Substitutions in a minibinder against a cyclic nucleotide-binding protein

The site on this cyclic nucleotide-binding protein from Desulfobacteraceae posed a mixed chemical problem. Its strands, helices and loops presented aliphatic side chains among amides, charges and backbone polar groups, so a binder had to cover greasy surface without leaving polar atoms buried and unpaired. All structures and outcomes described here were predicted by a model, and none was measured.

Target sequence: MVTRDELRKNIILEYLTDEMLDELSIITIVIKAKKGTVIYTEGDSAQNVYMLKSGKVLLEQKISPTISVMVNSIDPGESFGWAFLLDKGSNALTATCNEDCEIYMINRDVVLDLMDKDQSLGFMMMKQLSAVLKRRLDQRTIQFLNSVKSHPDIKGLEEC

The starting design was a helical minibinder of 80 residues: SKYDFFDGAVDVRNILLTGDMSPEDIAEAKAILRDAAEDATGKQRPILEDIIEALEAGAPKKDVSRMLEDGIAAYQLGRV

This is the structural model for those sequences.
Amino acid sequence: MVTRDELRKNIILEYLTDEMLDELSIITIVIKAKKGTVIYTEGDSAQNVYMLKSGKVLLEQKISPTISVMVNSIDPGESFGWAFLLDKGSNALTATCNEDCEIYMINRDVVLDLMDKDQSLGFMMMKQLSAVLKRRLDQRTIQFLNSVKSHPDIKGLEEC
Amino acid sequence: SKYDFFDGAVDVRNILLTGDMSPEDIAEAKAILRDAAEDATGKQRPILEDIIEALEAGAPKKDVSRMLEDGIAAYQLGRV
């Protein structure tokens, strides 16, 4: 069973009370995965949410049969798979261990059930998750603008 | 037995996640599930037995992992 002190190291859980962390501890599963393990694949049904305790996870998307683009890297204390908490869509990215990892996993429906029963917990988690998602959206915007600036037609103009 | 329903299902989930469904992985998974089934409740035992049967039938890793996750979630929700 994961301890409340270990859970609090995760950014989206940092400000939860000790009681709230104890409730989460009961539903959290610890996974140990070797480098190269695929945690979830783009296009699969999203069933779980994850938090990285140790190691490194890469979030990637295929752009061709032989080329994948790294969209995000996940460091210890960060969460992934949480964007699908509010819908039943497919995973948009593939999550792969870039090192040996220890990962906390919670079933999507189980965490939603907890949030319904403890709405203060639900509010605090969703507030923190919204901040993380906004930060990731901002990063995507910067990545897009940098790609536009790096286009040969645009790059030539900037160098003038 | 060494495993209850939850501990057995979680350990097998981890074995299958980190492994390649090798004969050794499958044999270890089945042994854990059989041990857990010895003390399982009437609601829990069919779940474990269905997973064992799927492993014996050579079901894909994705399908077996889904069965394990569904069983674990049902337990955590108080349904089994």

From the binder's first helix, Phe6 and Val10 lay against target Ile29, Arg13 against Met105, and Leu17 against Ile31 and Thr37. From its fourth helix, Ala73 met target Asn107, Gln76 hydrogen-bonded to the backbone of Ile27 and touched Val110, and Leu77 rested on Val110 and Asp113. Each mutant was made from the best design so far and compared with it.

Ala37→Ile left the score about where it was. Neither side chain at this position in the binder's second helix kept any contact with the target, so the added bulk presumably had nothing there to cover. Alanine stayed.

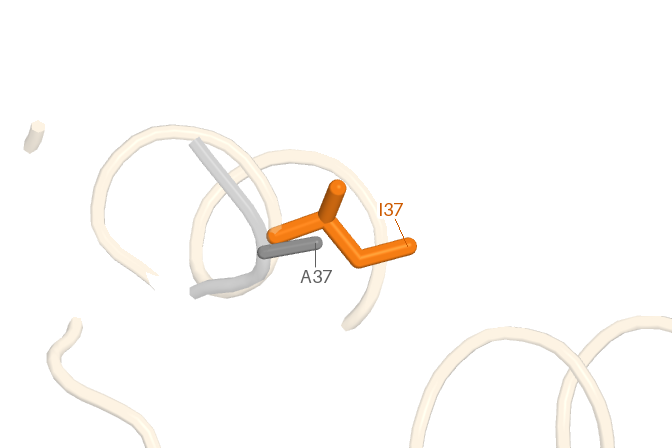
Ala37→Ile, with no target residue near enough to draw; close-ups show the old side chain in gray, the new one in orange and any target residues in blue. These views use one predicted model apiece and draw its polar contacts as dashes; the text goes by what most predictions agree on, which may be fewer bonds.

Val10→Ala/Glu69→Arg was far inferior by the score. Binder Val10 had covered target Ile29, while Glu69, in the fourth helix, had only grazed target Gln47, Asn48 and Asn107. The mutant could not be placed reliably on the target. Trimming a hydrophobic contact and reversing a charge were both plausible costs, but their effects could not be separated.

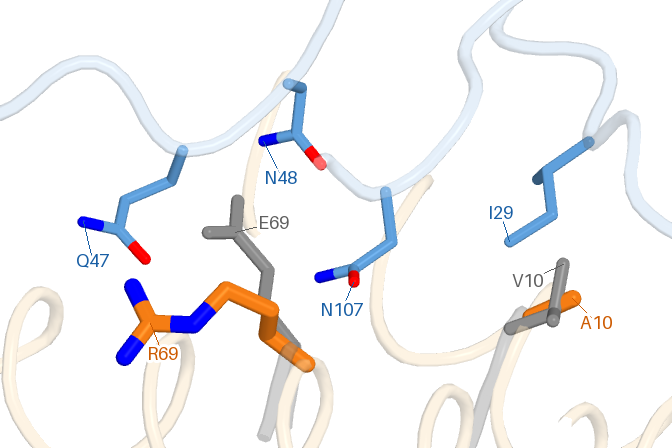
Val10→Ala/Glu69→Arg, with target Ile29, Gln47, Asn48 and Asn107.

Leu77→Ala also scored as far inferior. The leucine had reached from the fourth helix to target Val110 and Asp113, and without it no dependable binding arrangement emerged. A methyl group was probably too short to cover that part of the target helix.

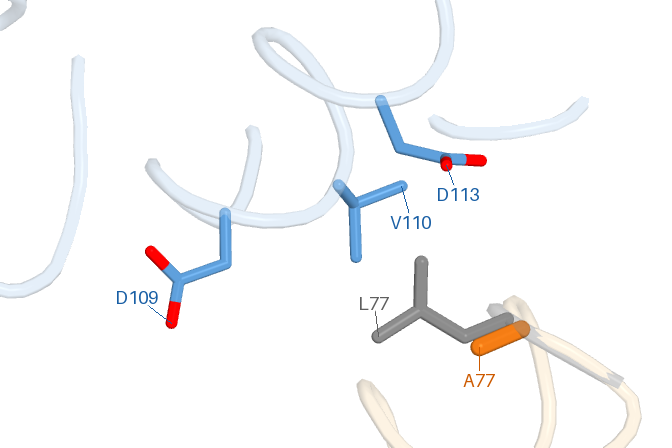
Leu77→Ala laid onto the earlier design's pose, with target Asp109, Val110 and Asp113.

With Lys62→Tyr, in the fourth helix, the design was inferior by the score. The lysine had only brushed target Asp44, yet the mutant's placement became uncertain. An aromatic ring may have been awkward beside that acidic loop residue, although so faint a contact explained little.

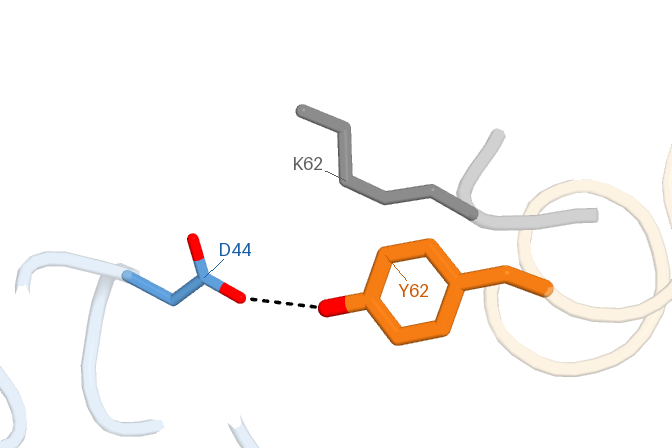
Lys62→Tyr, with target Asp44.

Arg13→Tyr proved far superior by the score and was carried forward. Arginine had leaned on target Met105 alone, whereas tyrosine lay against both Met105 and Ile31. Its broad, rigid ring probably suited these nonpolar strand residues better than a flexible, charged chain did. The neighbouring binder residue, Asn14, also gained contact with target Ile31 and a hydrogen bond to the backbone of target Lys32, suggesting that this stretch of helix had settled more closely.

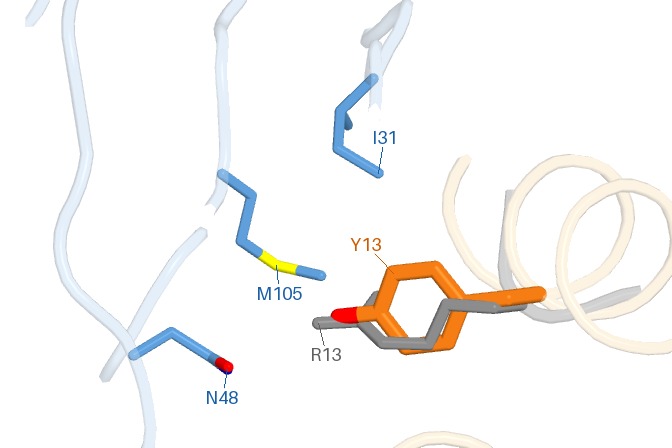
Arg13→Tyr, with target Ile31, Asn48 and Met105.

The score was essentially unchanged by Ile32→Val in the binder's second helix. Neither residue engaged the target steadily, so removing one carbon took nothing evident from the interface. The substitution was not kept.

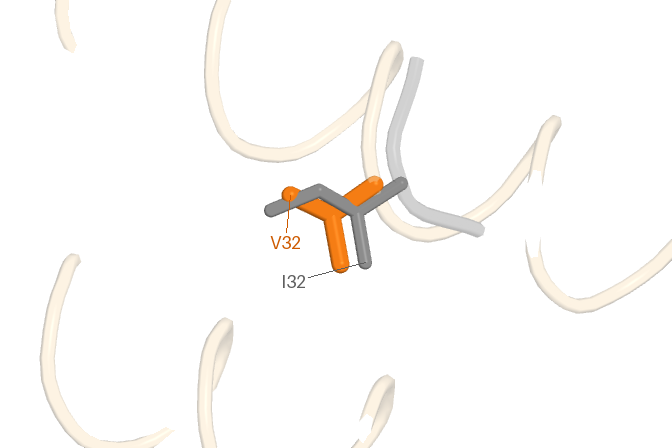
Binder Ile32→Val, with no target residue close enough to show.

Leu17→Ile gave a superior score and joined Tyr13 in the best design so far. Leucine had touched target Ile31 and Thr37, while isoleucine kept only Ile31. Branching nearer the backbone may have given a better fit there, but the contacts alone did not account for the gain.

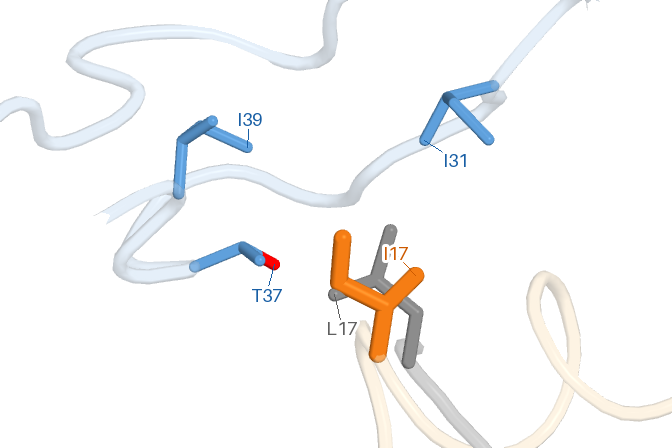
Leu17→Ile, with target Ile31, Thr37 and Ile39.

Lys62→Ile came out about level with the best design so far. By this stage the binder's lysine formed a salt bridge with target Asp44, which isoleucine scarcely reached. The ion pair therefore seemed to contribute little, as often happens when water competes for both charges. Lysine was retained.

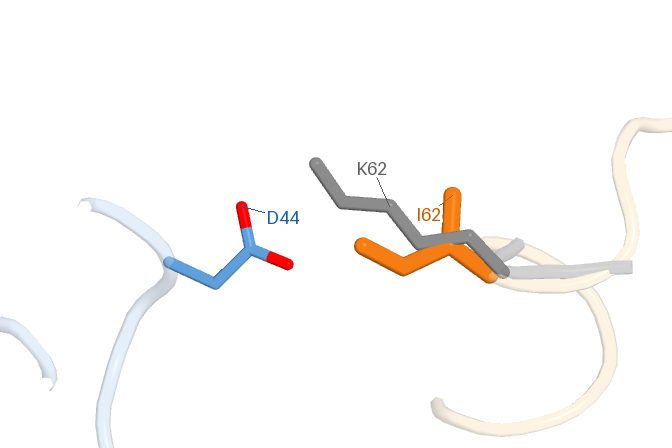
Lys62→Ile, with target Asp44.

The Asn14→Trp mutant was far inferior by the score. The binder's asparagine had hydrogen-bonded to the backbone of target Val30 and Lys32 while resting on Ile31. Tryptophan spread over Ile31, Lys32 and Ala33 but made neither bond. In addition, binder Tyr13 and Ile17 both lost target Ile31, and binder Thr18 lost a hydrogen bond to the backbone of target Lys34. A small amide can both donate to and accept from a strand's backbone, and the indole apparently gave up that pairing while displacing its neighbours.

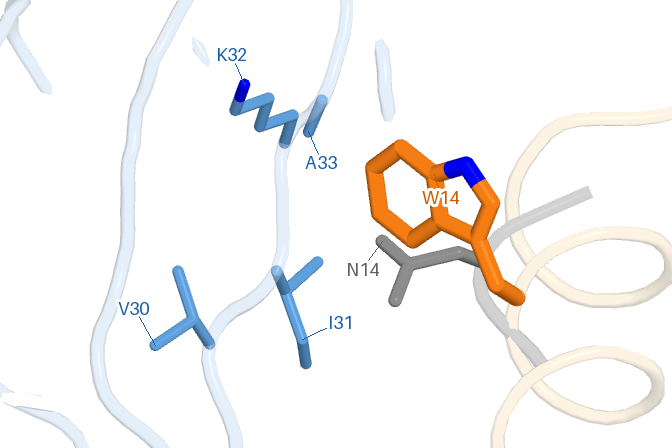
Asn14→Trp, with target Val30, Ile31, Lys32 and Ala33.

For Glu69→Val/Leu77→Trp, the score was far inferior. In the best design so far, Glu69 hydrogen-bonded to target Asn48 and Leu77 sat against target Val110 and Asp113; the mutant had no trustworthy placement. Valine's side chain could not supply that bond, and tryptophan may have been too large for the leucine's place. Either or both could have been responsible.

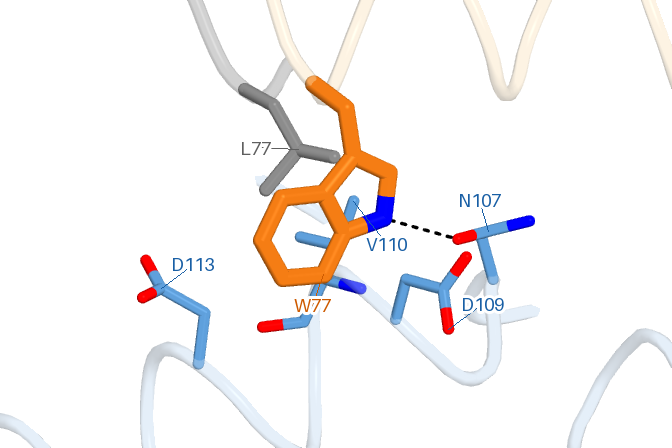
Leu77→Trp from the double mutant, with target Asn107, Asp109, Val110 and Asp113.

Gln76→Val was inferior by a wide margin. Valine still touched target Val110 and lay against Ile27, but the glutamine's hydrogen bond to the Ile27 backbone was gone. Nonpolar contact seemed a poor replacement for an amide on a chain long enough to reach the target's backbone.

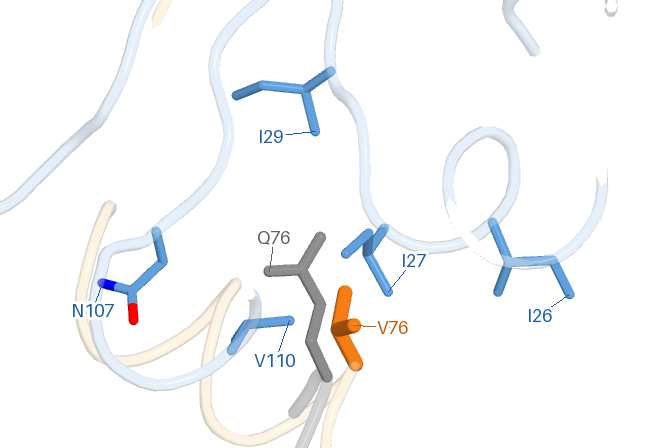
Gln76→Val, with target Ile26, Ile27, Ile29, Asn107 and Val110.

Ala73→Trp likewise produced a far inferior score. Alanine had fitted against target Asn107, whereas tryptophan met Val110 instead. Elsewhere, binder Val10 came off target Ile29, and binder Asn14 and Thr18 lost their bonds to the backbone of target Val30 and Lys34, respectively. Such distant losses suggested that the large ring acted as a wedge and shifted the whole binder.

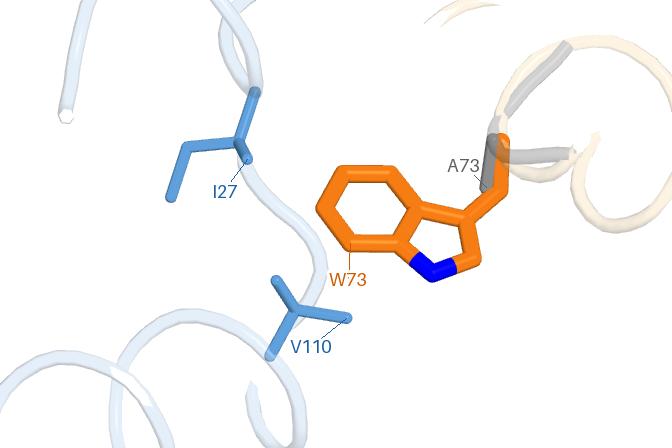
Ala73→Trp, with the old binder laid onto the new pose and target Ile27 and Val110 drawn.

By the score, Tyr13→Gln was far inferior. Where the ring had spanned target Ile31 and Met105, glutamine only skimmed Met105, and binder Thr18 lost its hydrogen bonds to target Thr37 and the Lys34 backbone. Like the original arginine, a flexible polar chain appeared unable to cover this patch as the aromatic ring did.

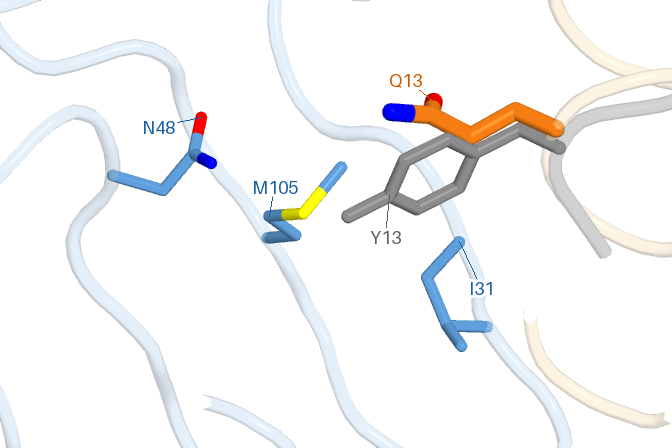
Tyr13→Gln, with target Ile31, Asn48 and Met105.

Glu69→Ser/Leu77→Tyr turned out far inferior by the score. With no reliable model of this complex, the fate of the contacts with target Asn48, Val110 and Asp113 could not be read. Serine may have been too short to reach Asn48, or tyrosine poorly shaped for the leucine's place. Since both aromatic replacements of binder Leu77 came with a change at Glu69, neither showed that a ring alone was harmful.

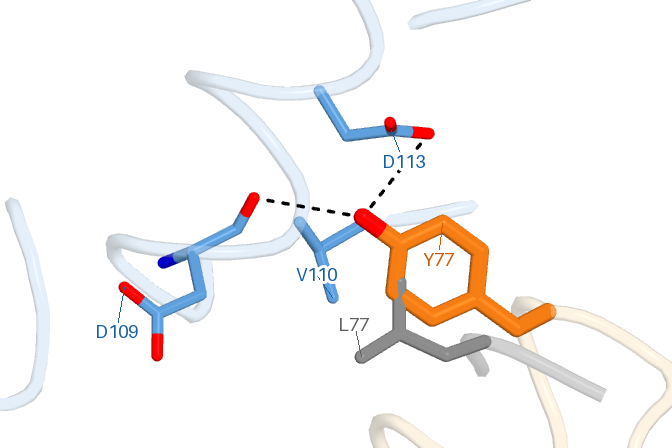
Leu77→Tyr from the double mutant, with target Asp109, Val110 and Asp113.

Phe6→Glu/Thr18→Ser was superior by the score, and both substitutions were carried forward. Binder Phe6 by now made only glancing contact with target Ile29, and glutamate was similarly marginal beside target Ile26. In the loop after the binder's first helix, serine kept threonine's hydrogen bonds to target Thr37 and the Lys34 backbone and also nestled against Lys34. Binder Ile17 picked up contact with Thr37. The smaller hydroxyl residue may have let the loop sit closer, and glutamate may have suited a peripheral position, but neither was tested alone.

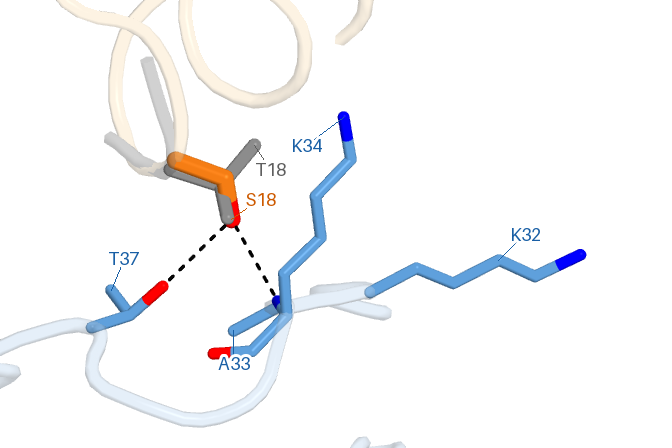
Thr18→Ser from the double mutant, with target Lys32, Ala33, Lys34 and Thr37.

Arg66→Lys, in the fourth helix, made no appreciable difference to the score. Arginine had rested on target Gln47, which lysine hardly touched, and binder Ile17 lost its contact with target Thr37. Neither contact seemed decisive, at least with the positive charge preserved. Arginine stayed.

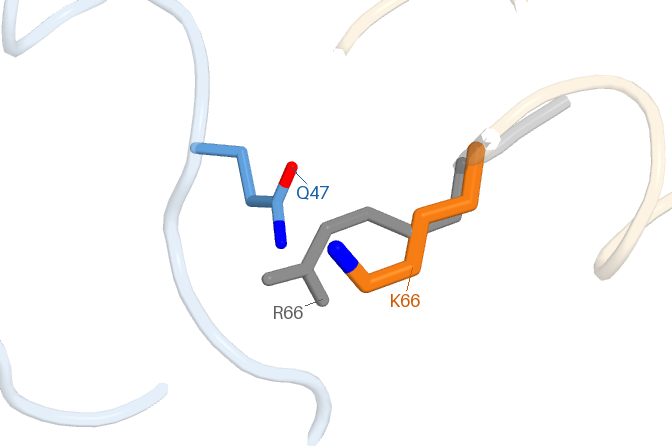
Arg66→Lys, with target Gln47.

Tyr13→Val/Ile17→Ser scored as inferior to the best design so far. Valine kept target Ile31 but not Met105, and serine exchanged contacts with Ile31 and Thr37 for a hydrogen bond to the backbone of target Lys32. The surroundings rearranged too. Target Lys34 gained a hydrogen bond with the backbone of binder Gly19 and a salt bridge with binder Asp20, and binder Glu69 met target Met105. Meanwhile, binder Asn14 lost its contact with Ile31, and binder Ser18 lost its hold on Lys34. The new, mostly polar interactions apparently did not repay the lost hydrophobic cover, although each substitution's share was unknown.

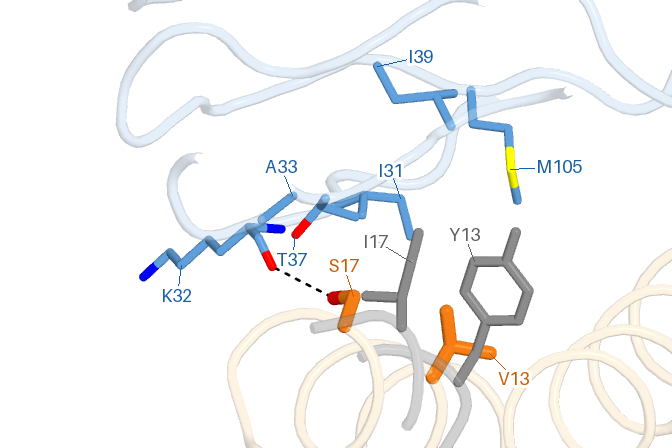
Tyr13→Val/Ile17→Ser, with target Ile31, Lys32, Ala33, Thr37, Ile39 and Met105.

Asp70→Asn was roughly neutral by the score and was not adopted. The aspartate, in the binder's fourth helix, had lain just within reach of target Gln47, and asparagine made no lasting contact. The charge at this fringe position seemed to matter little.

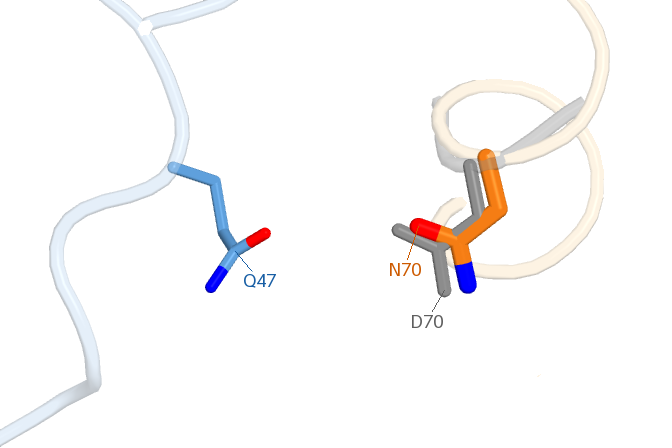
Asp70→Asn, with target Gln47.

The best design overall carried Phe6→Glu/Arg13→Tyr/Leu17→Ile/Thr18→Ser. It was far superior to the start by the score, and its interface was predicted with confidence.

Final sequence: SKYDFEDGAVDVYNILISGDMSPEDIAEAKAILRDAAEDATGKQRPILEDIIEALEAGAPKKDVSRMLEDGIAAYQLGRV

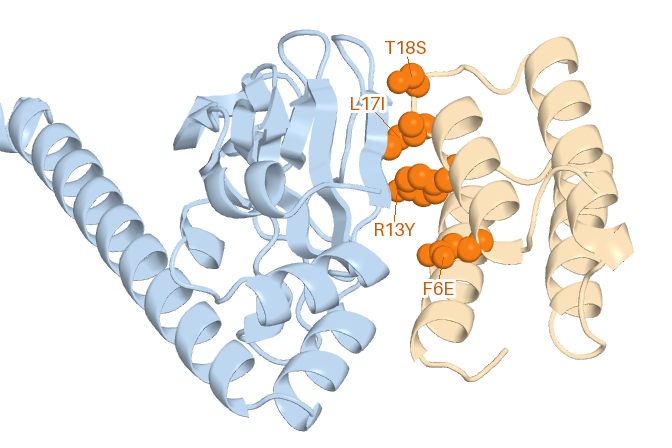
The final complex, with the target in pale blue, the binder in pale orange and the side chains that differ from the start as orange spheres.

Along the binder's first helix, the predictions favored hydrophobic cover with compact polar groups beside it. That meant an aromatic ring at position 13 across target Ile31 and Met105, isoleucine at 17 against Ile31, and a small amide at 14 paired with the backbone of target Val30 and Lys32. A hydroxyl at binder position 18 linked target Lys34 and Thr37, although serine's advantage there was seen only together with Glu6. Binder Val10 on target Ile29 and binder Glu69 on target Asn48 looked worth keeping, but were changed only in double mutants.

On the fourth helix, the predictions favored a small residue at 73 against target Asn107, glutamine at 76 reaching the backbone of target Ile27, and leucine at 77 over target Val110 and Asp113. Binder positions 32, 37, 66 and 70 tolerated the substitutions tried, and 62 accepted isoleucine, though tyrosine had fared worse in the starting design. For predicted binding, the things to avoid were tryptophan at 14 or 73, a flexible polar chain at 13, truncation at 77, and trading hydrogen bonds to the target's backbone for nonpolar contact.